Target, the RCK C-terminal domain of the potassium uptake protein TrkA from Haemophilus influenzae: KNVATLRHGIAEAIEIVAHGNVNTSNIVGRKIGELRLPMGIIIGALLRGNDVIIARRQVIIEEGDHIVIYLSDKKNVPEIEKLFQP

Starting antibody Fv: VH: EVQLVESGGGLVKPGGSLRLSCAASGFTFSSHYMHWVRQTPEKRLEWVATINQGGDRTYFPDSVKGRFTISRDNAKNSLYLQMNSLRAEDTAVYYCARFGRVDPKSGYYAMDVWGQGTTVTVSS VL: DIVMTQTPLSLSVTPGQPASISCKSSQRLLDNNYDDDPNWYLQKPGQSPQLLIYYASNRASGVPDRFSGSGSGTDFTLKISRVEAEDVGVYYCMQDLGDTITFGGGTKVEIK

In silico complex, binder last:
């Protein structure tokens, strides 16, 4: 939803809201350590209410989290948005 | 108030099968990953299985992969471990453990609640 | 697999004195750009394990402040500033780095 360009246009950071639940989402309810994201895609943090949660392996993505994602190739944005939507 | 109670342990011969149960209460069972961890007679702790909230993702160490199956019934707040082709080295106290959020600010999860265990003895 | 090596295997401590337990991992607890650090558990006699420390240095709810954890990389330490009778038991470190979870071999703490 929000996009920031990094490293002189080589990489980008985006913010996507996690929607759905464990039954409808590919991401909600998933432990970060078990995710197998496409190459060049890294979750940096989750914004949960007023908390900034660093993407550590034993963190679980919850509905409503604003997920900050680093991308090395902005062509992947549509694929990422599809993965994070219910 | 949060409680996990294992059952189904017993004596079984090598090559046999046994099914363990874990009854959960005091929390929203369906919202948690669950684990089985066993403690050998030598007091070593060994992870045995993990299952996600919906039961569609499971994980096992090589030592039990292909022999053990983990499942859950969220309507009954129950976790199961099916153990087949049992060996003497599977003798242990088996615990179920909840993977719970231990810190809201960091979002970190850990095995924060364990049951009292059920004993499995594999012997001729 | 990651091996978690604890030392010493046992400690006999005079009440009120400090204790220190080491846990070393065979490799850094970092996989695919996401890190973790060990948790620590105490198993008191006749009881199931209980969480003491998570992510190397954070005390779980209700754990007295005489327990502290530290370390980074591959070297981690649990310290008890003043050992009390209720601290007797076996201490385990644990790592979870994706598709495997491994525990240290345990350190038995006794009062002498």
């Amino acid at each position: 939803k929000n996009v920031a360009t990094l490293r002189h246009g080589i990489a980008e950071a985006i913010e996507i809201v996690a929607h759905g639940n464990v039954n409808t989402s590919n991401i909600v309810g998933r432990k970060i350590g078990e995710l197998r994201l496409p190459m060049g895609i890294i979750i940096g943090a989750l914004l949960r209410g007023n908390d900034v949660i660093i993407a550590r392996r034993q963190v679980i993505i919850e509905e409503g989290d604003h997920i900050v994602i680093y991308l090395s190739d902005k062509k992947n944005v549509p694929e990422i948005e599809k993965l994070f939507q219910p | 108030e949060v409680q996990l109670v294992e059952s189904g342990g017993g004596l079984v011969k090598p090559g046999g099968s046994l099914r363990l149960s874990c009854a959960a209460s005091g929390f929203t069972f369906s919202s948690h990953y669950m684990h089985w961890v066993r403690q050998t007679p030598e007091k070593r702790l060994e992870w045995v299985a993990t299952i996600n909230q919906g039961g569609d993702r499971t994980y096992f160490p090589d030592s039990v992969k292909g022999r053990f199956t983990i499942s859950r019934d969220n309507a009954k707040n129950s976790l199961y471990l099916q153990m087949n082709s049992l060996r003497a080295e599977d003798t242990a106290v088996y615990y179920c453990a909840r993977f719970g959020r231990v810190d809201p600010k960091s979002g970190y999860y850990a095995m924060d609640v364990w049951g009292q265990g059920t004993t499995v003895t594999v012997s001729s | 697999d990651i091996v978690m090596t604890q030392t010493p295997l046992s400690l006999s401590v005079t009440p009120g004195q400090p204790a220190s337990i080491s846990c070393k991992s065979s490799q850094r607890l970092l996989d695919n750009n996401y890190d973790d650090d060990p948790n620590w558990y105490l198993q008191k006699p006749g009881q199931s394990p209980q969480l003491l420390i998570y992510y190397a240095s954070n005390r779980a709810s209700g754990v007295p402040d005489r327990f502290s954890g530290s370390g980074s990389g591959t070297d981690f330490t649990l310290k008890i500033s003043r050992v009390e009778a209720e601290d007797v038991g076996v201490y385990y470190c644990m790592q979870d780095l994706g598709d495997t979870i491994t525990f240290g071999g345990g350190t038995k703490v006794e009062i002498k």

The site combined target strands (Ile42, Ile43, Arg48, Asp51 to Ile53) with loop residues from Val22 to Glu34 and Ala55 to Glu62. It was rich in basic side chains, including Lys31, Arg56 and Arg57. Binder residues carry H: or L: for the heavy or light chain, target residues have no prefix, and numbering is sequential along each chain. All structures and outcomes were computed, and none was confirmed by experiment.

The variant H:Tyr108Asn/H:Tyr109Trp/L:Asp31Trp ranked level with the starting design and was not kept. In CDR-H3, H:Asn108 traded packing on Gln58 for a hydrogen bond to Arg56, while H:Trp109 stayed against Ile60 but lost the hydrogen bonds to Gln58 and Glu62. In CDR-L1, L:Trp31 gave up a salt bridge with Arg57 and lay across Ile32, Gly33, Arg56 and Arg57. Gains and losses may have cancelled.

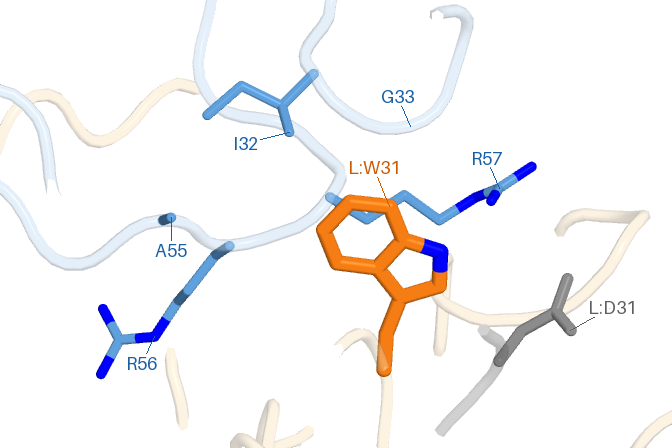
L:Asp31Trp beside Ile32, Gly33 and Ala55 to Arg57, with the old side chain gray, the new one orange and target residues blue. Throughout, dashed lines are the polar contacts of just the one model drawn; the text goes by what most predictions agree on, which may be fewer bonds.

L:Asp96Leu, in CDR-L3, probably ranked worse and was dropped. Leucine preserved the contacts with Gln58 but could not replace the salt bridge to Lys31, suggesting that the charge was useful.

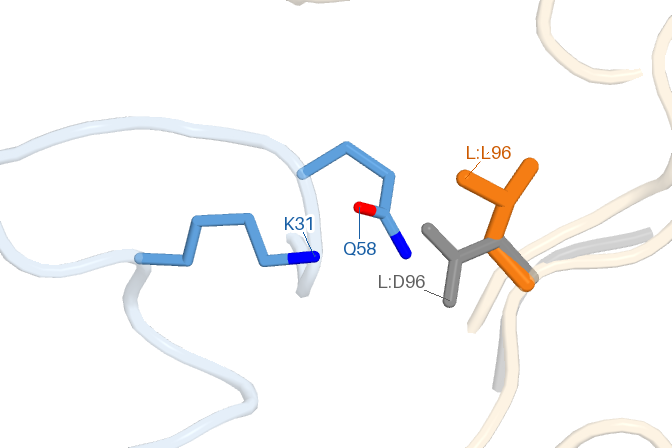
L:Asp96Leu with target Lys31 and Gln58.

L:Asp31Tyr left the ranking essentially unchanged, so the starting design stood. The ring rested on Ile32, Ala55, Arg56 and Arg57, replacing the aspartate's salt bridge and backbone hydrogen bond to Arg57. Aromatic packing seemed a fair exchange for charge pairing here.

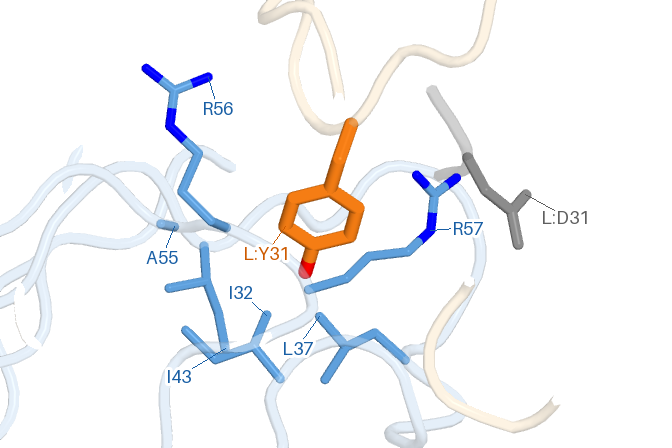
L:Asp31Tyr near Ile32 and Ala55 to Arg57, with the old binder laid onto the new pose.

H:Gly107Tyr/L:Tyr55Asp/L:Leu97Ser was predicted to destabilize the complex and was discarded. H:Tyr107 reached from CDR-H3 onto Arg48, Asp51 and Ile53, where glycine had made little contact. L:Asp55 in CDR-L2 replaced packing and hydrogen bonding on Arg56 with a salt bridge, and L:Ser97 exchanged packing on Arg57 for a backbone hydrogen bond. H:Arg101 and H:Tyr109 also lost their bonds to Glu62, but no single mutation could be blamed.

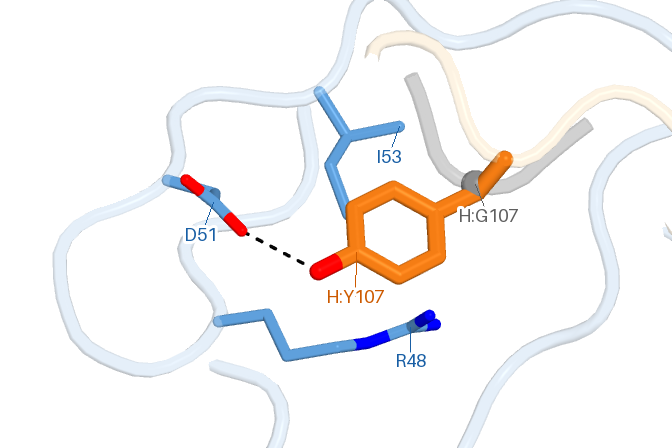
H:Gly107Tyr with target Arg48, Asp51 and Ile53.

H:Tyr108His/H:Tyr109Ile/L:Tyr55Glu ranked worse and was set aside. H:His108 added contact with Arg56, and H:Ile109 held Gln58 and Ile60 but lost the hydrogen bond to Glu62. L:Glu55 formed a salt bridge with Arg56. As in the previous variant, an acid replacing L:Tyr55 accompanied a decline, hinting that the ring served this arginine better.

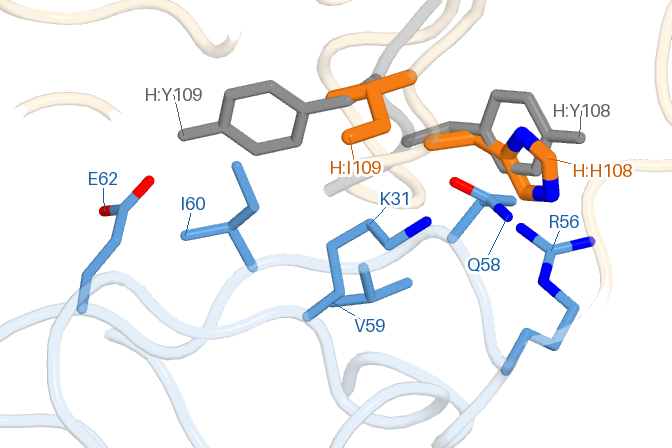
H:Tyr108His/H:Tyr109Ile with target Lys31, Arg56, Gln58, Ile60 and Glu62.

H:Arg101Glu/H:Ser106Glu/L:Asn32Ser was expected to enhance affinity and became the best design so far. H:Arg101 had paired with Glu62 while sitting near the like charge of Arg48; glutamate reversed this, pairing with Arg48 while sitting near Glu62. H:Glu106 formed a salt bridge with Arg56, whereas serine had only grazed the target. Neither L:Asn32 nor its replacement made steady contact. A more acidic CDR-H3 plausibly suited the basic surface, though the mutations were not tested separately.

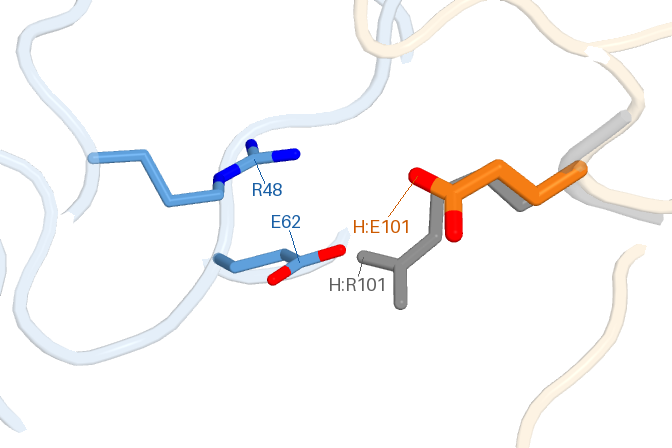
H:Arg101Glu with target Arg48 and Glu62.

On this new background, H:Asp56Asn made no appreciable difference and was not retained. Neither side chain at this CDR-H2 position engaged the target consistently.

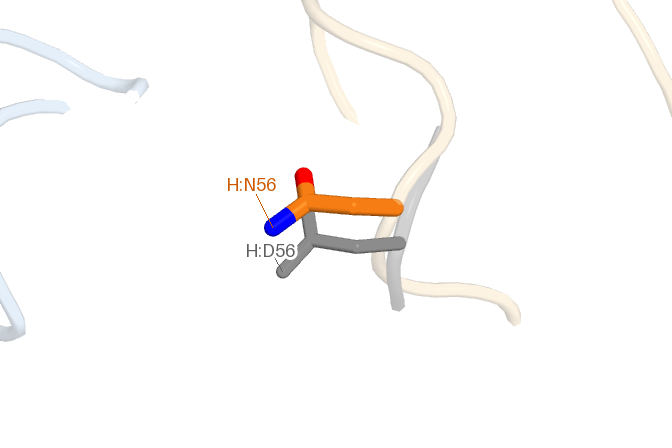
H:Asp56Asn, with no target residue close enough to draw.

L:Leu29Ser/L:Asp35Gln/L:Leu97Glu ranked alongside the best design so far and did not replace it. L:Glu97 gained a salt bridge to Arg57, but L:Gln35 lost a backbone hydrogen bond to that residue, and L:Ser29 made no lasting contact. The salt bridge from H:Glu106 to Arg56 also disappeared, perhaps offsetting the gain.

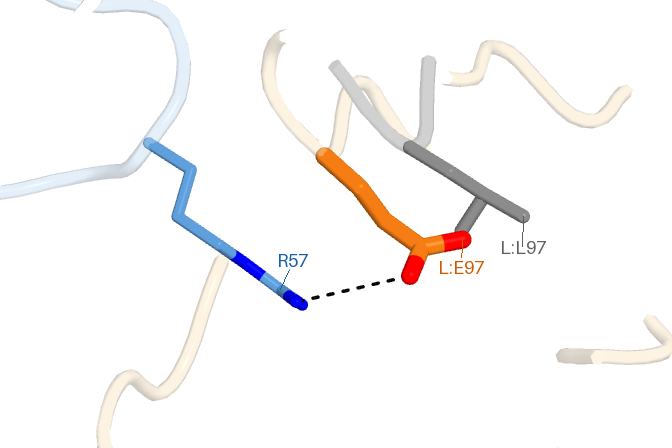
L:Leu97Glu with target Arg57.

H:Phe99Gln/H:Gly107Phe/L:Asn39Tyr ranked far worse and was rejected. H:Phe99 had lain against Lys31, Gln58 and Ile60, while H:Gly107 and L:Asn39 had only brushed the target. The variant could not be placed reliably, so its contacts were unknown. Losing the central ring, or crowding from the larger side chains, might have been responsible.

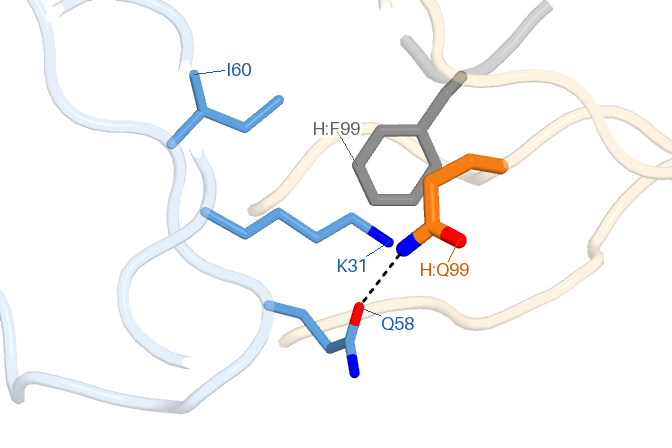
H:Phe99Gln with target Lys31, Gln58 and Ile60.

L:Leu29Pro was predicted to stabilize the complex slightly and was carried forward. Leucine had scarcely reached Arg57, and proline had no steady partner, so direct contacts did not explain the gain. Proline restricts the backbone and may have favored a useful shape of CDR-L1. Elsewhere, L:Tyr34 gained packing on Arg56, and the H:Glu106 backbone gained a hydrogen bond to it.

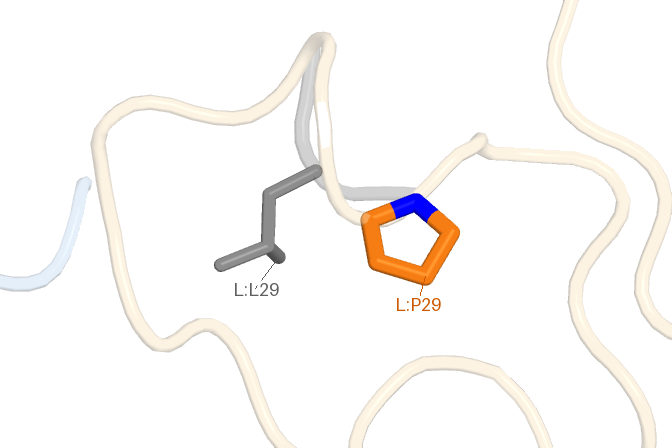
L:Leu29Pro, with the old binder laid onto the new pose and no target residue near enough to draw.

With H:Pro104Lys, predicted affinity stayed about the same, and the proline was kept. Both residues merely skimmed Asp51 from CDR-H3, and the added positive charge formed no salt bridge with it.

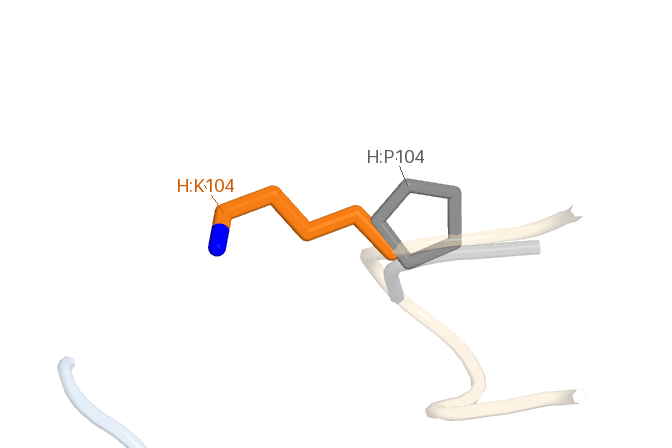
H:Pro104Lys, with no target residue within drawing distance.

L:Asp96Gln was expected to reduce affinity sharply and was not adopted. The aspartate had paired with Lys31 and rested against Gln58; glutamine instead met Arg36, with the antibody in a different pose. Together with the less certain leucine result, this suggested that the negative charge helped anchor the binding orientation and that polarity alone was insufficient.

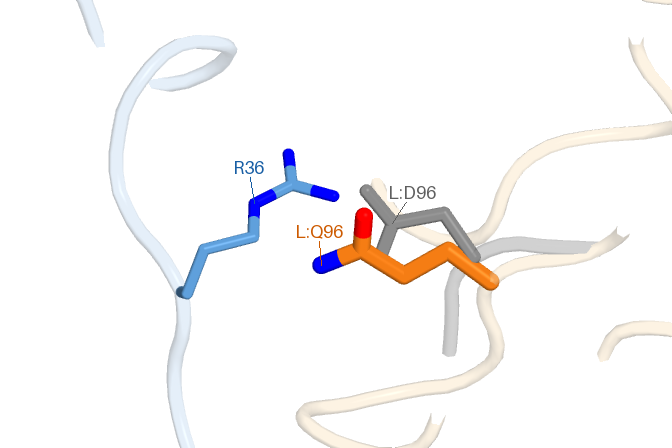
L:Asp96Gln with target Arg36, the old binder laid onto the new pose.

H:Tyr109Trp/L:Asp36Trp/L:Tyr55Leu ranked worse than the best design so far and was dropped. L:Trp36 still touched Arg57 but lost the aspartate's salt bridge and hydrogen bond there. H:Trp109 kept Gln58 and Ile60 without bonding to Glu62, and L:Leu55 remained against Arg56. Because H:Tyr109Trp had appeared in a neutral variant, the light-chain mutations were the likelier cause, though neither was isolated.

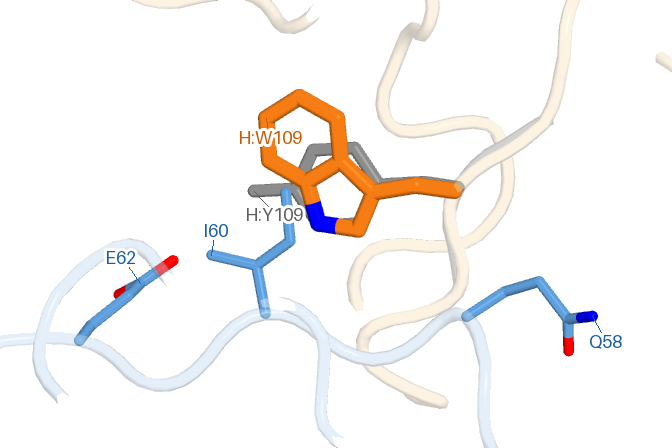
H:Tyr109Trp with target Gln58, Ile60 and Glu62.

H:Arg57Tyr, in CDR-H2, had little effect on predicted stability and was not kept. Tyrosine maintained the packing against target Arg30 while removing a close approach of positive charges, so that repulsion had apparently cost little.

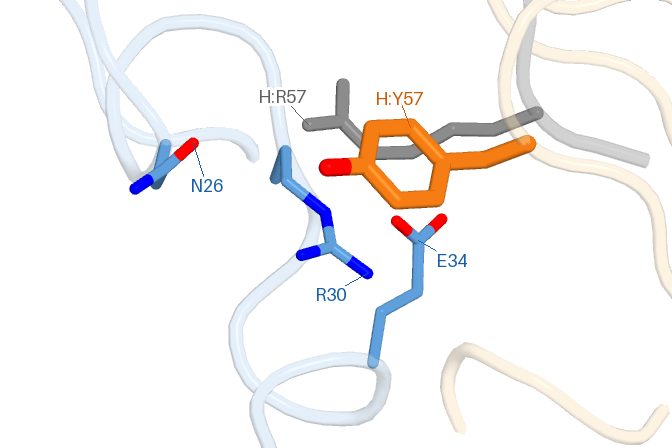
H:Arg57Tyr with target Asn26, Arg30 and Glu34.

H:Gly54Ala/H:Asp56Asn/L:Asn33Val ranked slightly better and became the best design so far. From CDR-H2 positions that had lacked steady contacts, H:Ala54 packed against Val22 and H:Asn56 hydrogen-bonded to Asn23. L:Val33 kept the contact with Ile42, now through a matching nonpolar side chain. H:Asp56Asn alone had been neutral in an earlier background, so the gain may have come from the other mutations or from the combination.

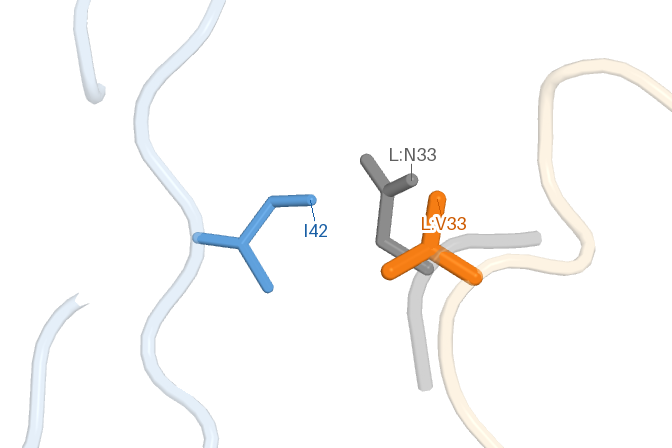
L:Asn33Val with target Ile42.

H:Tyr33Trp/H:Tyr108Asp/H:Ala110Gly was predicted to destabilize the complex severely and was discarded. In CDR-H1, H:Trp33 still covered Lys31, Glu34 and Ile60 but lost the tyrosine's hydrogen bonds to Glu34 and the Lys31 backbone. H:Asp108 left Arg56 and Gln58 for Ile60, bringing its charge near Glu62. H:Gly110, like alanine, hardly reached Gln58. Lost hydrogen bonds, repulsion and a looser loop could all have contributed.

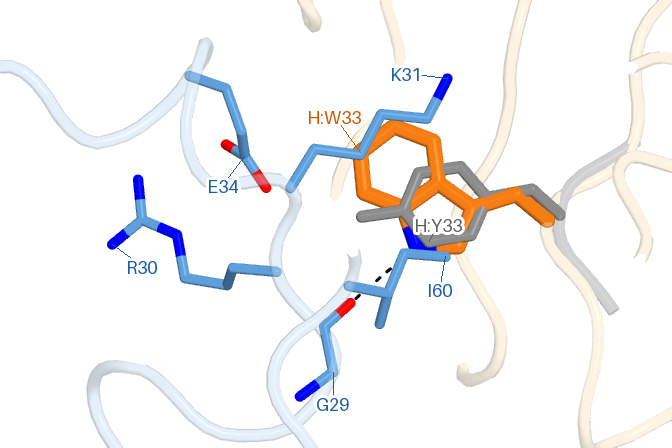
H:Tyr33Trp with target Gly29, Arg30, Lys31, Glu34 and Ile60.

The best design overall: VH: EVQLVESGGGLVKPGGSLRLSCAASGFTFSSHYMHWVRQTPEKRLEWVATINQAGNRTYFPDSVKGRFTISRDNAKNSLYLQMNSLRAEDTAVYYCARFGEVDPKEGYYAMDVWGQGTTVTVSS VL: DIVMTQTPLSLSVTPGQPASISCKSSQRPLDSVYDDDPNWYLQKPGQSPQLLIYYASNRASGVPDRFSGSGSGTDFTLKISRVEAEDVGVYYCMQDLGDTITFGGGTKVEIK

It carried H:Gly54Ala/H:Asp56Asn/H:Arg101Glu/H:Ser106Glu and L:Leu29Pro/L:Asn32Ser/L:Asn33Val. It ranked far better than the start, and its interface was predicted with confidence.

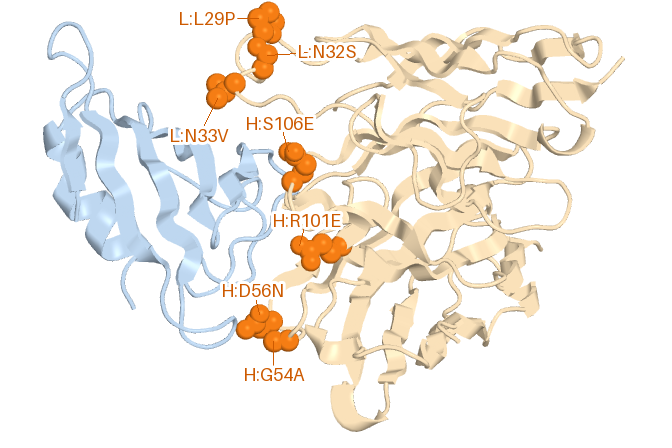
The final complex, with the target pale blue, the binder pale orange and side chains that differ from the start as orange spheres.

The predictions favored aromatic side chains at the center of the interface, supported by well-placed acids. H:Tyr33 and H:Phe99 covered Lys31 and Ile60, with the tyrosine also supplying hydrogen bonds. H:Tyr108, H:Tyr109, L:Tyr34 and L:Tyr55 lined the target loop from Ala55 to Ile60. The clearest single preference was for aspartate at L:96, opposite Lys31, and L:Asp36 appeared to play a similar part at Arg57. Glutamates at H:101 and H:106 were favored as part of a combination, although their salt bridges did not persist in the final structure. Smaller gains came with proline at L:29 and with compact side chains facing Val22, Asn23 and Ile42. Positions L:31, H:57 and H:104 tolerated the replacements tried.

The predictions argued against neutralizing L:Asp96. On the weaker evidence of combined mutations, they also disfavored replacing H:Tyr33, H:Phe99, L:Asp36 or L:Tyr55, putting a large ring at H:107, or placing an acid at H:108. Even on this basic surface, a new salt bridge did not reliably bring a better ranking.